# An antibody Fv against a cold-shock protein

The target was a cold-shock protein from Candidatus Fukatsuia: MKGSVKWFDEKKGFGFITPGDGSHDALVCSADIVTDGFKILNEGQIVEYDVEEGAKGPVAKNVRST

The starting antibody Fv was: VH: QVQLVQSGAEVKKPGASVKVSCKASGYTGTGWSMHWVRQAPGQGLEWMGEILLGYDWTNYNEKFNTRVTMTRDTSTSTVYMELSSLRSEDTAVYYCVLEKLGNQDTAEEYWGQGTTVTVSS VL: DIQLTQSPSFLSASVGDRVTITCSASTSLKYLEWYQQKPGKAPKLLIYTVSKLQSGVPSRFSGSGSGTEFTLTISSLQPEDFATYYCHQDHNLTWTFGQGTKLEIK

This is the structural model for those sequences.
């Protein structure tokens, strides 16, 4: 699934992705960012991810830059 | 400009609940969180938890997790903090704090005026 | 949870003095804030990200530190600076405040 980073807060270790298909925003945690470098995302960054249903709404897993 | 206006002072008995409101206006965009911080007389600051505005997401300090509930009414731009099973040690000034989230070079943070809650028998 | 310990808890100083308050963290931090609070008022953010001065805060305030040890310095104390000061962190989804340092007139 593709989307864009709505915002990500490095200090809190989470943010939200706006899905490209117009579905509900998905939570992204730093632990679920797939990278060799720093686990951070930037506003507007395009990412690919898997969606899981979490207790508080959709959760993005295996989040990576495209 | 951003303004936070809290509800008025409350006097409660032990075992009751209190619900404090915080009306937020003048902020724009997404990525805002509303925190609640309390301060007992002569004591330091104690974080109670937060509610992420625009999402169904809350994060409570473990100390209060079974007694605190934070909710939002989007039609009035108001956040509520409810504390149940009140004890005398819950006597404090309760502040709402609006925080802008994201990786910004500047800090955006606004404090309400505080709401005094007195719990006495 | 991350604990923040301020030193000293209480400080008496004169106008014009240089004042230093320290904050020790139980774990290494990348970000730390300093707040000023006057009686009957909400806290006011002074310093964010260890050393960045909030808009409208006088340049006599400065922050420094890294790892587990951080300082707030007031280079020349003014009458309006007598207040209680708190350090603060927001790592790991938790806000923690130091216990406070009350700065009084000598």
């Amino acid at each position: 699934m593709k989307g864009s980073v709505k915002w990500f807060d490095e200090k809190k270790g989470f943010g939200f992705i706006t899905p490209g298909d117009g579905s509900h925003d998905a939570l992204v945690c730093s632990a679920d960012i797939v990278t060799d470098g720093f686990k951070i995302l930037n506003e507007g960054q395009i990412v690919e991810y898997d969606v899981e249903e979490g207790a508080k709404g959709p959760v993005a897993k295996n989040v990576r830059s495209t | 400009q951003v303004q936070l206006v809290q509800s008025g002072a409350e006097v409660k008995k032990p075992g009751a609940s209190v619900k404090v409101s915080c009306k937020a206006s003048g902020y724009t965009g997404t990525g805002w969180s509303m925190h609640w911080v309390r301060q007992a007389p002569g004591q330091g600051l104690e974080w109670m938890g937060e509610i992420l505005l625009g999402y169904d997401w809350t994060n409570y300090n473990e100390k209060f997790n079974t007694r605190v509930t934070m909710t939002r009414d989007t039609s009035t731009s108001t956040v509520y903090m409810e504390l149940s099973s009140l004890r005398s040690e819950d006597t404090a000034v309760y502040y709402c704090v609006l925080e802008k989230l994201g990786n910004q070079d500047t800090a955006e943070e606004y404090w309400g005026q505080g709401t005094t809650v007195t719990v006495s028998s | 949870d991350i604990q923040l310990t301020q030193s000293p808890s209480f400080l008496s100083a004169s106008v014009g003095d240089r004042v230093t308050i320290t904050c020790s963290a139980s774990t290494s931090l990348k970000y730390l804030e300093w707040y000023q609070q006057k009686p009957g008022k909400a806290p006011k953010l002074l310093i964010y990200t260890v050393s960045k001065l909030q808009s409208g805060v006088p340049s006599r305030f400065s922050g420094s530190g890294s790892g587990t040890e951080f300082t707030l310095t007031i280079s020349s104390l003014q009458p309006e600076d007598f207040a209680t000061y708190y350090c603060h962190q927001d790592h790991n989804l938790t806000w923690t405040f130091g216990q406070g340092t009350k700065l009084e007139i000598k």

The site combined the target's strand residues Lys6, Trp7, Phe8, Asp9, Phe14 and Phe16 with loop residues Lys11, Lys12, Asp25 and Lys56. Heavy-chain Leu52, Tyr55, Trp57 and Leu101 covered the aromatic patch. Heavy-chain Glu50 and Glu99 formed salt bridges with target Lys12, as did light-chain Asp90 with target Lys11.

Numbering is sequential along each chain, and residues without a heavy-chain or light-chain label belong to the target. All structures and effects described here were computed predictions, not measurements.

1. The first swap was light-chain Tyr31→Arg in CDR-L1, where the tyrosine hydrogen-bonded to target Glu10 and lay against Lys11. It was predicted to be helpful and gave the new working design. Arginine kept the Lys11 contact but not the hydrogen bond, and Lys11 switched its salt bridge from light-chain Asp90 to heavy-chain Glu99. That new pairing may have supplied the gain.

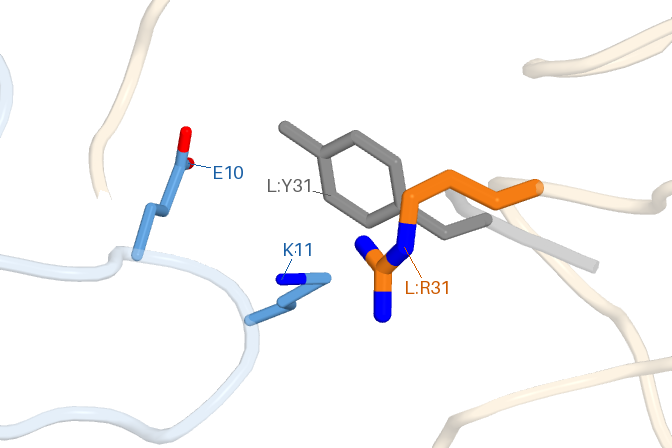
Light-chain Tyr31→Arg beside Glu10 and Lys11, with the old side chain gray, the new one orange and target residues blue. Here and below, any dashes link polar atoms that lie close in one sampled model; a bond that most other predictions lack is treated as absent in the text.

2. Heavy-chain Gly102→Lys and Asn103→Gly altered CDR-H3, where the glycine backbone hydrogen-bonded to target Asp9 and the asparagine to the Leu41 backbone. The modelled interaction got weaker, and the pair was dropped. Both new residues only grazed Phe8, Asp9 and Glu10, so the lost hydrogen bonds were a plausible cause.

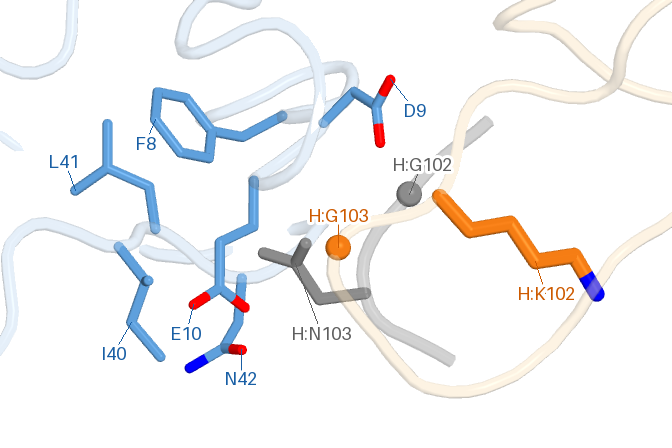
Heavy-chain Gly102→Lys and Asn103→Gly with target Phe8, Asp9, Glu10 and Leu41.

3. Heavy-chain Gly102→Arg changed only the glycine bonded to Asp9. It was computed to be unfavorable and was not kept. The backbone bond survived and light-chain Asp90 regained its salt bridge, but the arginine sat near target Lys11, suggesting repulsion between like charges.

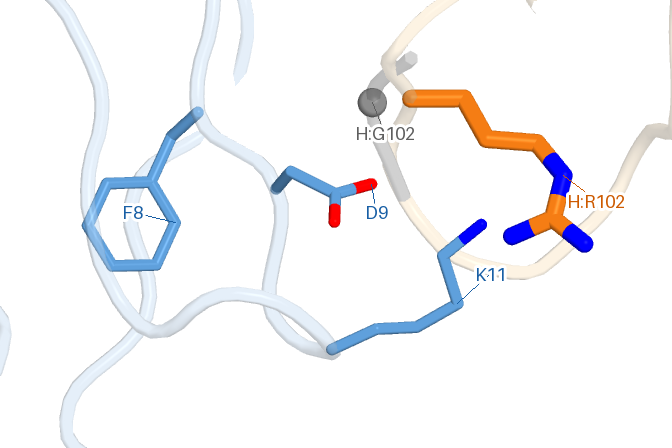
Heavy-chain Gly102→Arg with target Phe8, Asp9 and Lys11.

4. Heavy-chain Leu101→Phe came with light-chain Leu93→Gly. The first leucine, in CDR-H3, touched target Trp7, Asp9 and Lys12; the second, in CDR-L3, touched Lys12. The pair was predicted to weaken binding greatly and was discarded. No reliable arrangement of the complex emerged. Crowding by the ring, lost packing at Lys12, or both could have been responsible.

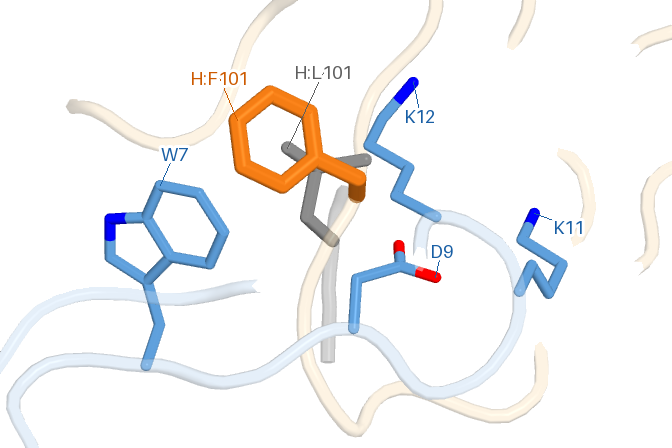
Heavy-chain Leu101→Phe with target Trp7, Asp9, Lys11 and Lys12.

5. Heavy-chain Gly31→Ala and Gln104→Pro replaced a CDR-H1 glycine that just brushed target Trp7 and a CDR-H3 glutamine with no lasting target contact. The modelled interaction got stronger, and both swaps entered the working design. Alanine rested against Trp7, proline made no regular contact, and heavy-chain Thr30 left Lys6. A methyl group on the indole or a stiffer loop may have helped, but the two were not separated.

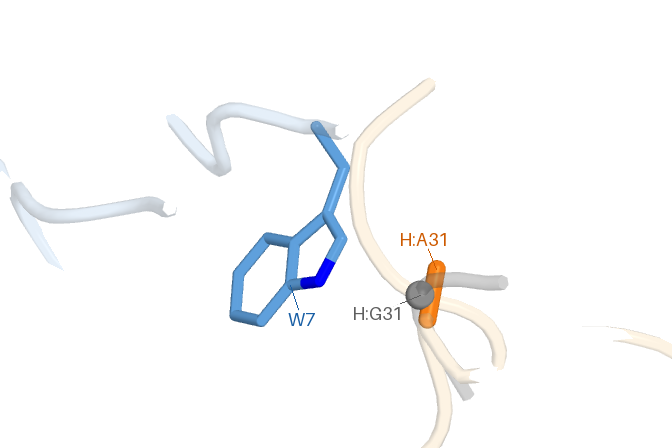
Heavy-chain Gly31→Ala with target Trp7.

6. Light-chain His91→Glu changed a CDR-L3 residue that had no settled partner on the target. The swap was expected to hurt, so histidine stayed. Glutamate found no partner either, and the contacts did not explain the loss.

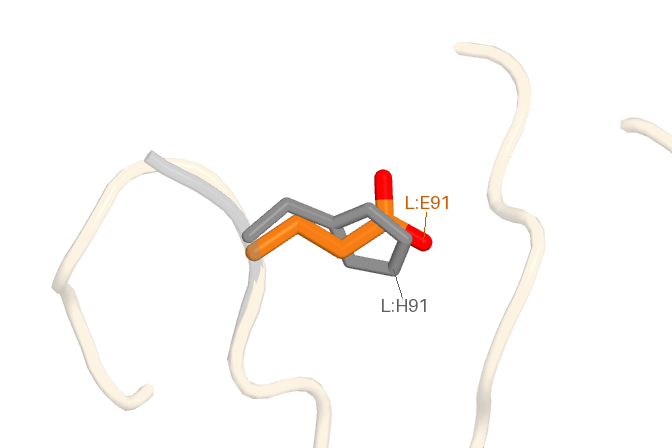
Light-chain His91→Glu, with no target residue near enough to draw.

7. Heavy-chain Ala31→Ser was paired with heavy-chain Tyr55→Val in CDR-H2. Both old residues touched target Trp7, and the tyrosine also lay against Phe16 and Asp25, hydrogen-bonding to the latter. The design was predicted to be harmful and was set aside. Serine still met Trp7. Valine touched Lys6, Phe16 and Asp25 but lost Trp7 and the hydrogen bond, while heavy-chain Leu101 left Asp9. Losing the phenol ring was a likely cost, although serine may have contributed.

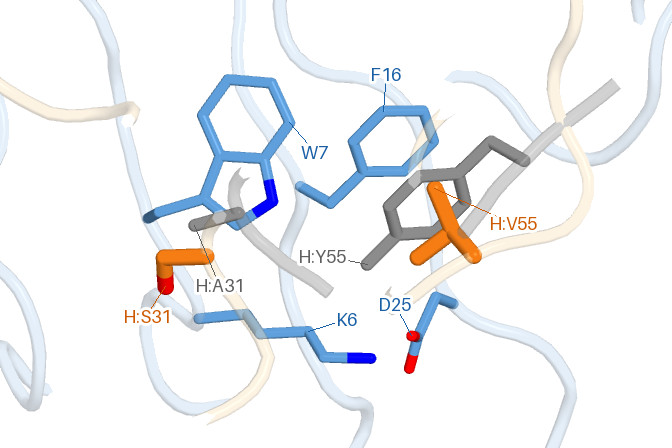
Heavy-chain Tyr55→Val and Ala31→Ser with target Lys6, Trp7, Phe16 and Asp25.

8. Heavy-chain Leu52→Arg replaced a CDR-H2 leucine nestled against target Trp7 and Phe14. This was computed to be highly unfavorable, and leucine was retained. The antibody could no longer be placed with confidence, probably because a long, charged side chain suited this hydrophobic spot poorly.

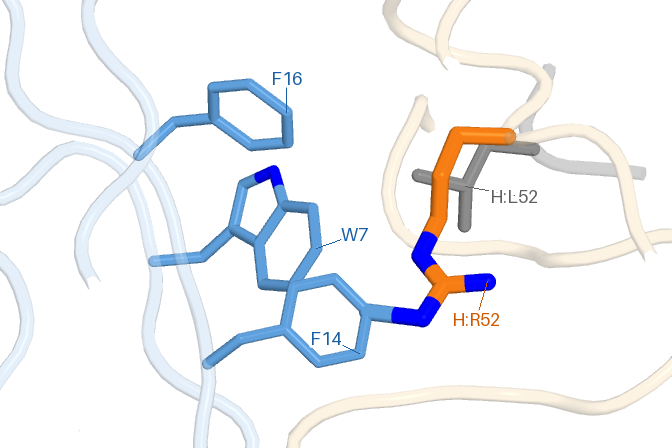
Heavy-chain Leu52→Arg with target Trp7, Phe14 and Phe16.

9. Heavy-chain Leu52→Ile and Leu101→Asp changed both leucines on target Trp7, the first also touching Phe14 and the second Asp9 and Lys12. The modelled interaction got much weaker, and neither swap was kept. The binding geometry became uncertain. Aspartate may have traded hydrophobic packing for repulsion near Asp9, while isoleucine's different branching may have spoiled the fit.

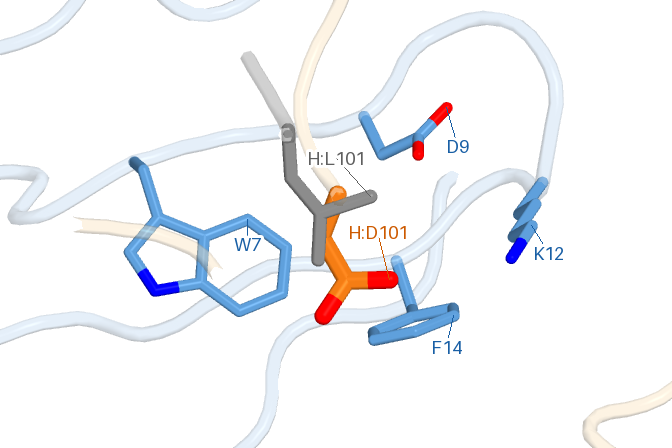
Heavy-chain Leu101→Asp with target Trp7, Asp9, Lys12 and Phe14.

10. Heavy-chain Gly54→Ser added a small side chain at a CDR-H2 position without persistent target contact. It was predicted to strengthen binding and joined the working design. Serine made no such contact either, but heavy-chain Thr30 gained a hydrogen bond to Trp7. The benefit was presumably indirect, perhaps through a settling of the neighboring loops.

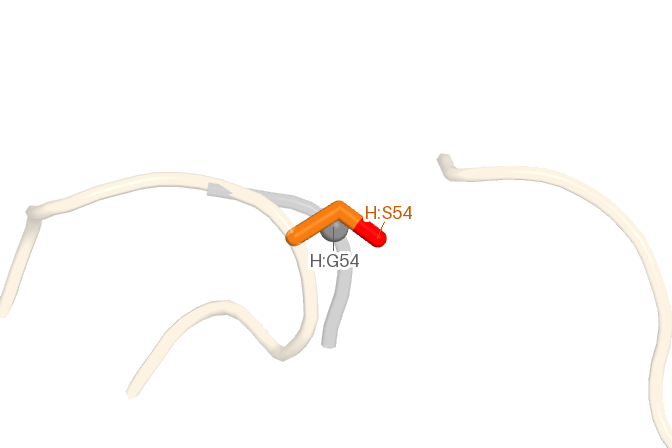
Heavy-chain Gly54→Ser, with no target residue close enough to show.

11. Heavy-chain Leu52→Trp and Gly102→Leu enlarged the leucine now touching target Trp7, Phe14 and Phe16 and the glycine bonded to Asp9. Together they were expected to hurt badly, and they were rejected. No dependable model of the complex resulted. Excess bulk at either position was a reasonable explanation.

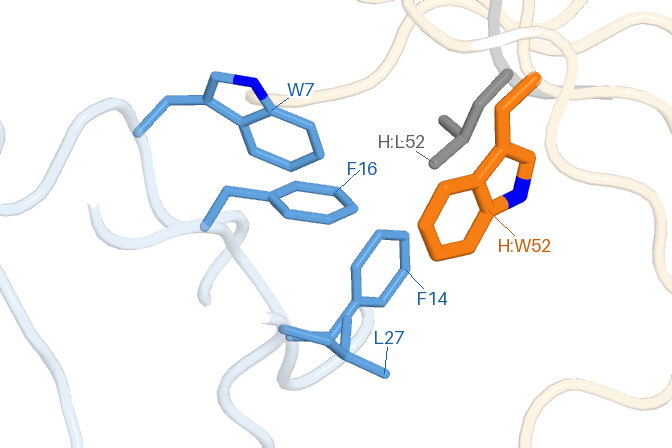
Heavy-chain Leu52→Trp with target Trp7, Phe14, Phe16 and Leu27.

12. Heavy-chain Leu101→Arg accompanied light-chain Asp90→Gly in CDR-L3. The leucine lay on target Trp7, Asp9 and Lys12, whereas the aspartate by now only skimmed Lys11. The combination was predicted to be very harmful and went no further. Its contacts could not be assigned reliably. Both swaps made the antibody more positive near two target lysines, which may have compounded the loss of leucine packing.

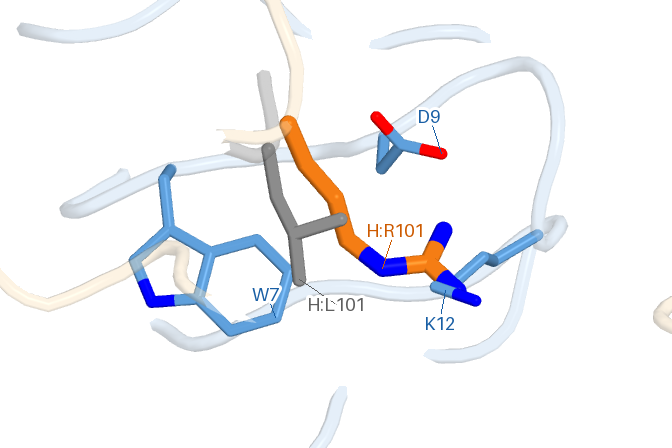
Heavy-chain Leu101→Arg, laid onto the earlier design's pose, with target Trp7, Asp9 and Lys12.

13. Heavy-chain Trp57→Met exchanged the CDR-H2 indole resting on target Phe14 for a flexible side chain. The modelled interaction got far weaker, so tryptophan remained. Methionine touched Phe16 and Leu27 instead, heavy-chain Thr30 lost its bond to Trp7, and heavy-chain Tyr55 stopped packing against Asp25. The broad ring apparently both covered Phe14 and kept its neighbors in register.

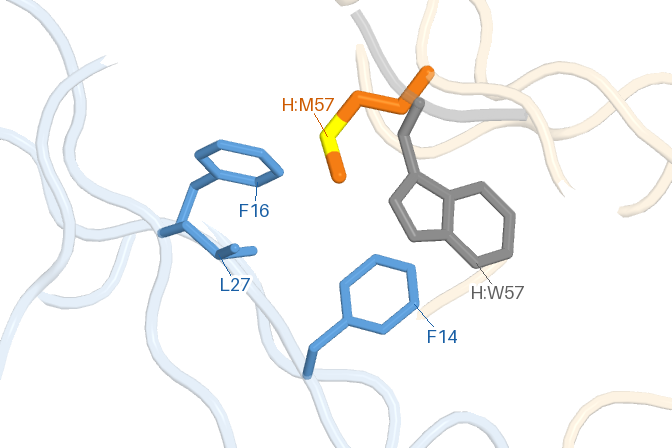
Heavy-chain Trp57→Met with target Phe14, Phe16 and Leu27.

14. Light-chain Thr94→Ser removed a methyl group from a CDR-L3 residue with no stable target contact. It was predicted to be harmless but brought no gain and was not adopted. Serine likewise stayed off the target, which probably explained the indifference.

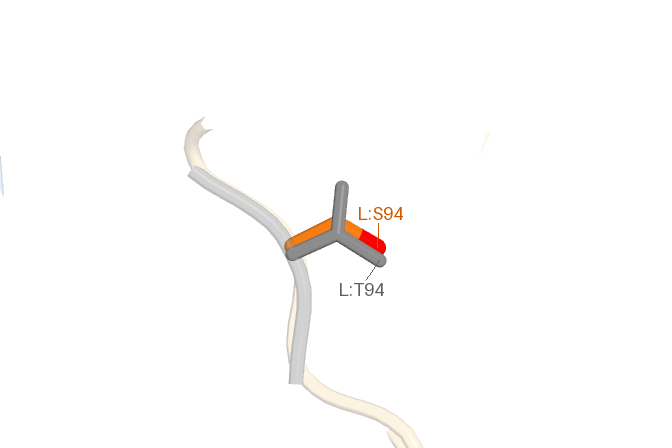
Light-chain Thr94→Ser, with no target residue within drawing range.

15. Heavy-chain Glu109→Val removed a CDR-H3 charge that did not regularly engage the target. The modelled interaction stayed about the same, and the working design stood. Valine was equally uninvolved. Heavy-chain Asn103 gained hydrogen bonds to the target's Phe8 and Glu10 backbone, evidently without net benefit.

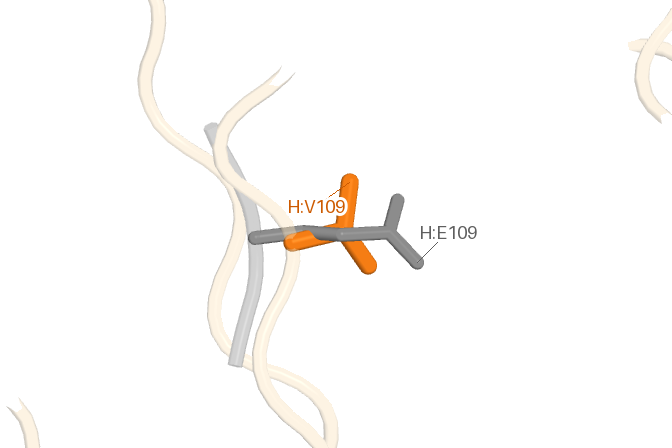
Heavy-chain Glu109→Val, with no target residue near enough to draw.

16. Heavy-chain Tyr55→Trp enlarged the ring that touched target Trp7, Phe16 and Asp25 and hydrogen-bonded to Asp25. It was predicted to weaken binding and was dropped. Tryptophan kept the hydrogen bond and both aromatic contacts but leaned on Lys6 instead of Asp25, and heavy-chain Thr30 lost its bond to Trp7. Together with the valine design, this suggested that tyrosine's size and shape mattered.

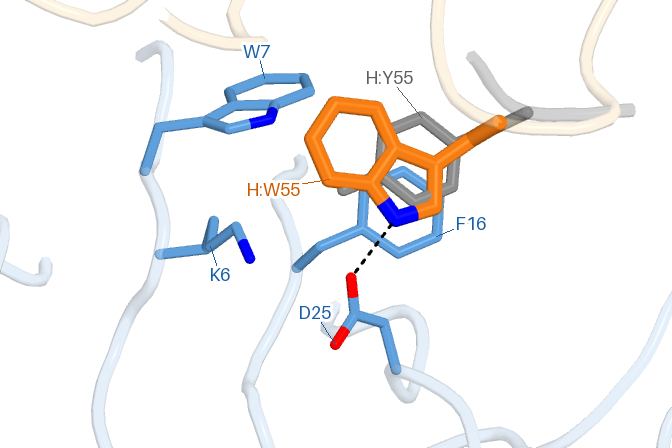
Heavy-chain Tyr55→Trp with target Lys6, Trp7, Phe16 and Asp25.

17. Heavy-chain Glu109→Val and light-chain His91→Glu were combined, neither old residue having a consistent target contact. The pair was computed to be neutral and was not carried forward. Neither new residue engaged the target. Heavy-chain Asn103 again bonded to the Phe8 and Glu10 backbone, and heavy-chain Leu52 lost Trp7. The contacts left unexplained why the light-chain swap's earlier penalty disappeared.

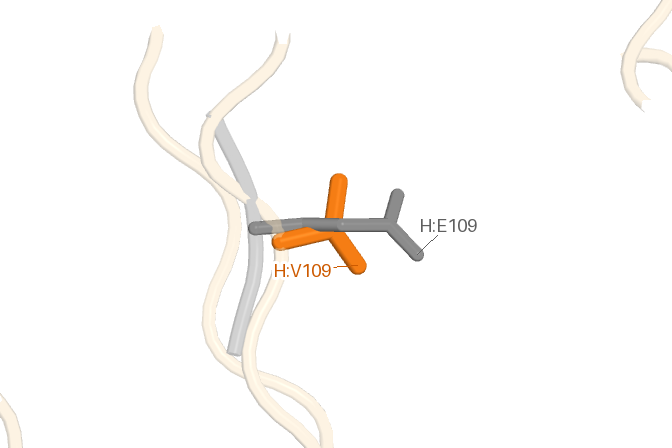
Heavy-chain Glu109→Val in the paired design, with no target residue close enough to show.

Design 10 was the best overall, carrying light-chain Tyr31→Arg and heavy-chain Gly31→Ala, Gly54→Ser and Gln104→Pro. Its interface was confidently modelled, and its predicted interaction was far stronger than at the start.

Its sequence was: VH: QVQLVQSGAEVKKPGASVKVSCKASGYTGTAWSMHWVRQAPGQGLEWMGEILLSYDWTNYNEKFNTRVTMTRDTSTSTVYMELSSLRSEDTAVYYCVLEKLGNPDTAEEYWGQGTTVTVSS VL: DIQLTQSPSFLSASVGDRVTITCSASTSLKRLEWYQQKPGKAPKLLIYTVSKLQSGVPSRFSGSGSGTEFTLTISSLQPEDFATYYCHQDHNLTWTFGQGTKLEIK

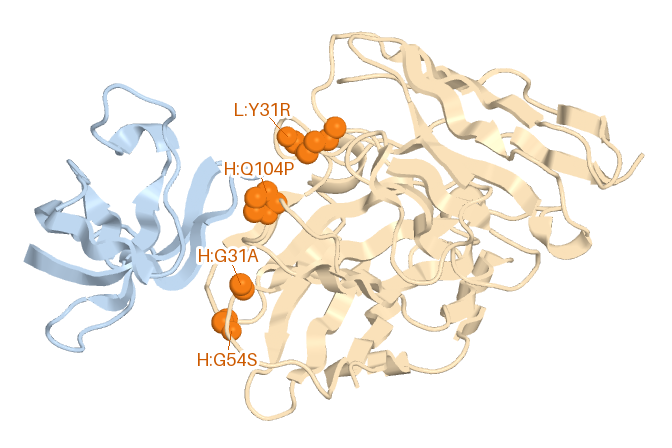
The final complex, with the target pale blue, the antibody pale orange and side chains that differ from the start as orange spheres.

The predictions favored a closely fitted hydrophobic cover for target Trp7, Phe14 and Phe16. This meant leucines at heavy-chain 52 and 101, tryptophan at heavy-chain 57, and a tyrosine at heavy-chain 55 that also bonded to Asp25. The case for heavy-chain Leu101 rested only on paired swaps. Around this core, acidic heavy-chain Glu50 and Glu99 met Lys12, the latter also reaching Lys11, while light-chain Arg31 and Leu93 lay against Lys11 and Lys12 respectively. Small residues suited the rim: heavy-chain Ala31 on Trp7, heavy-chain Gly102 with its backbone bonded to Asp9, and heavy-chain Ser54, which seemed to act indirectly.

The predictions disfavored designs that put charge or extra bulk at the two core leucines, replaced heavy-chain Tyr55 or Trp57, or placed a positive side chain at heavy-chain 102. Extra hydrogen bonds at the edge were not enough by themselves to improve predicted binding.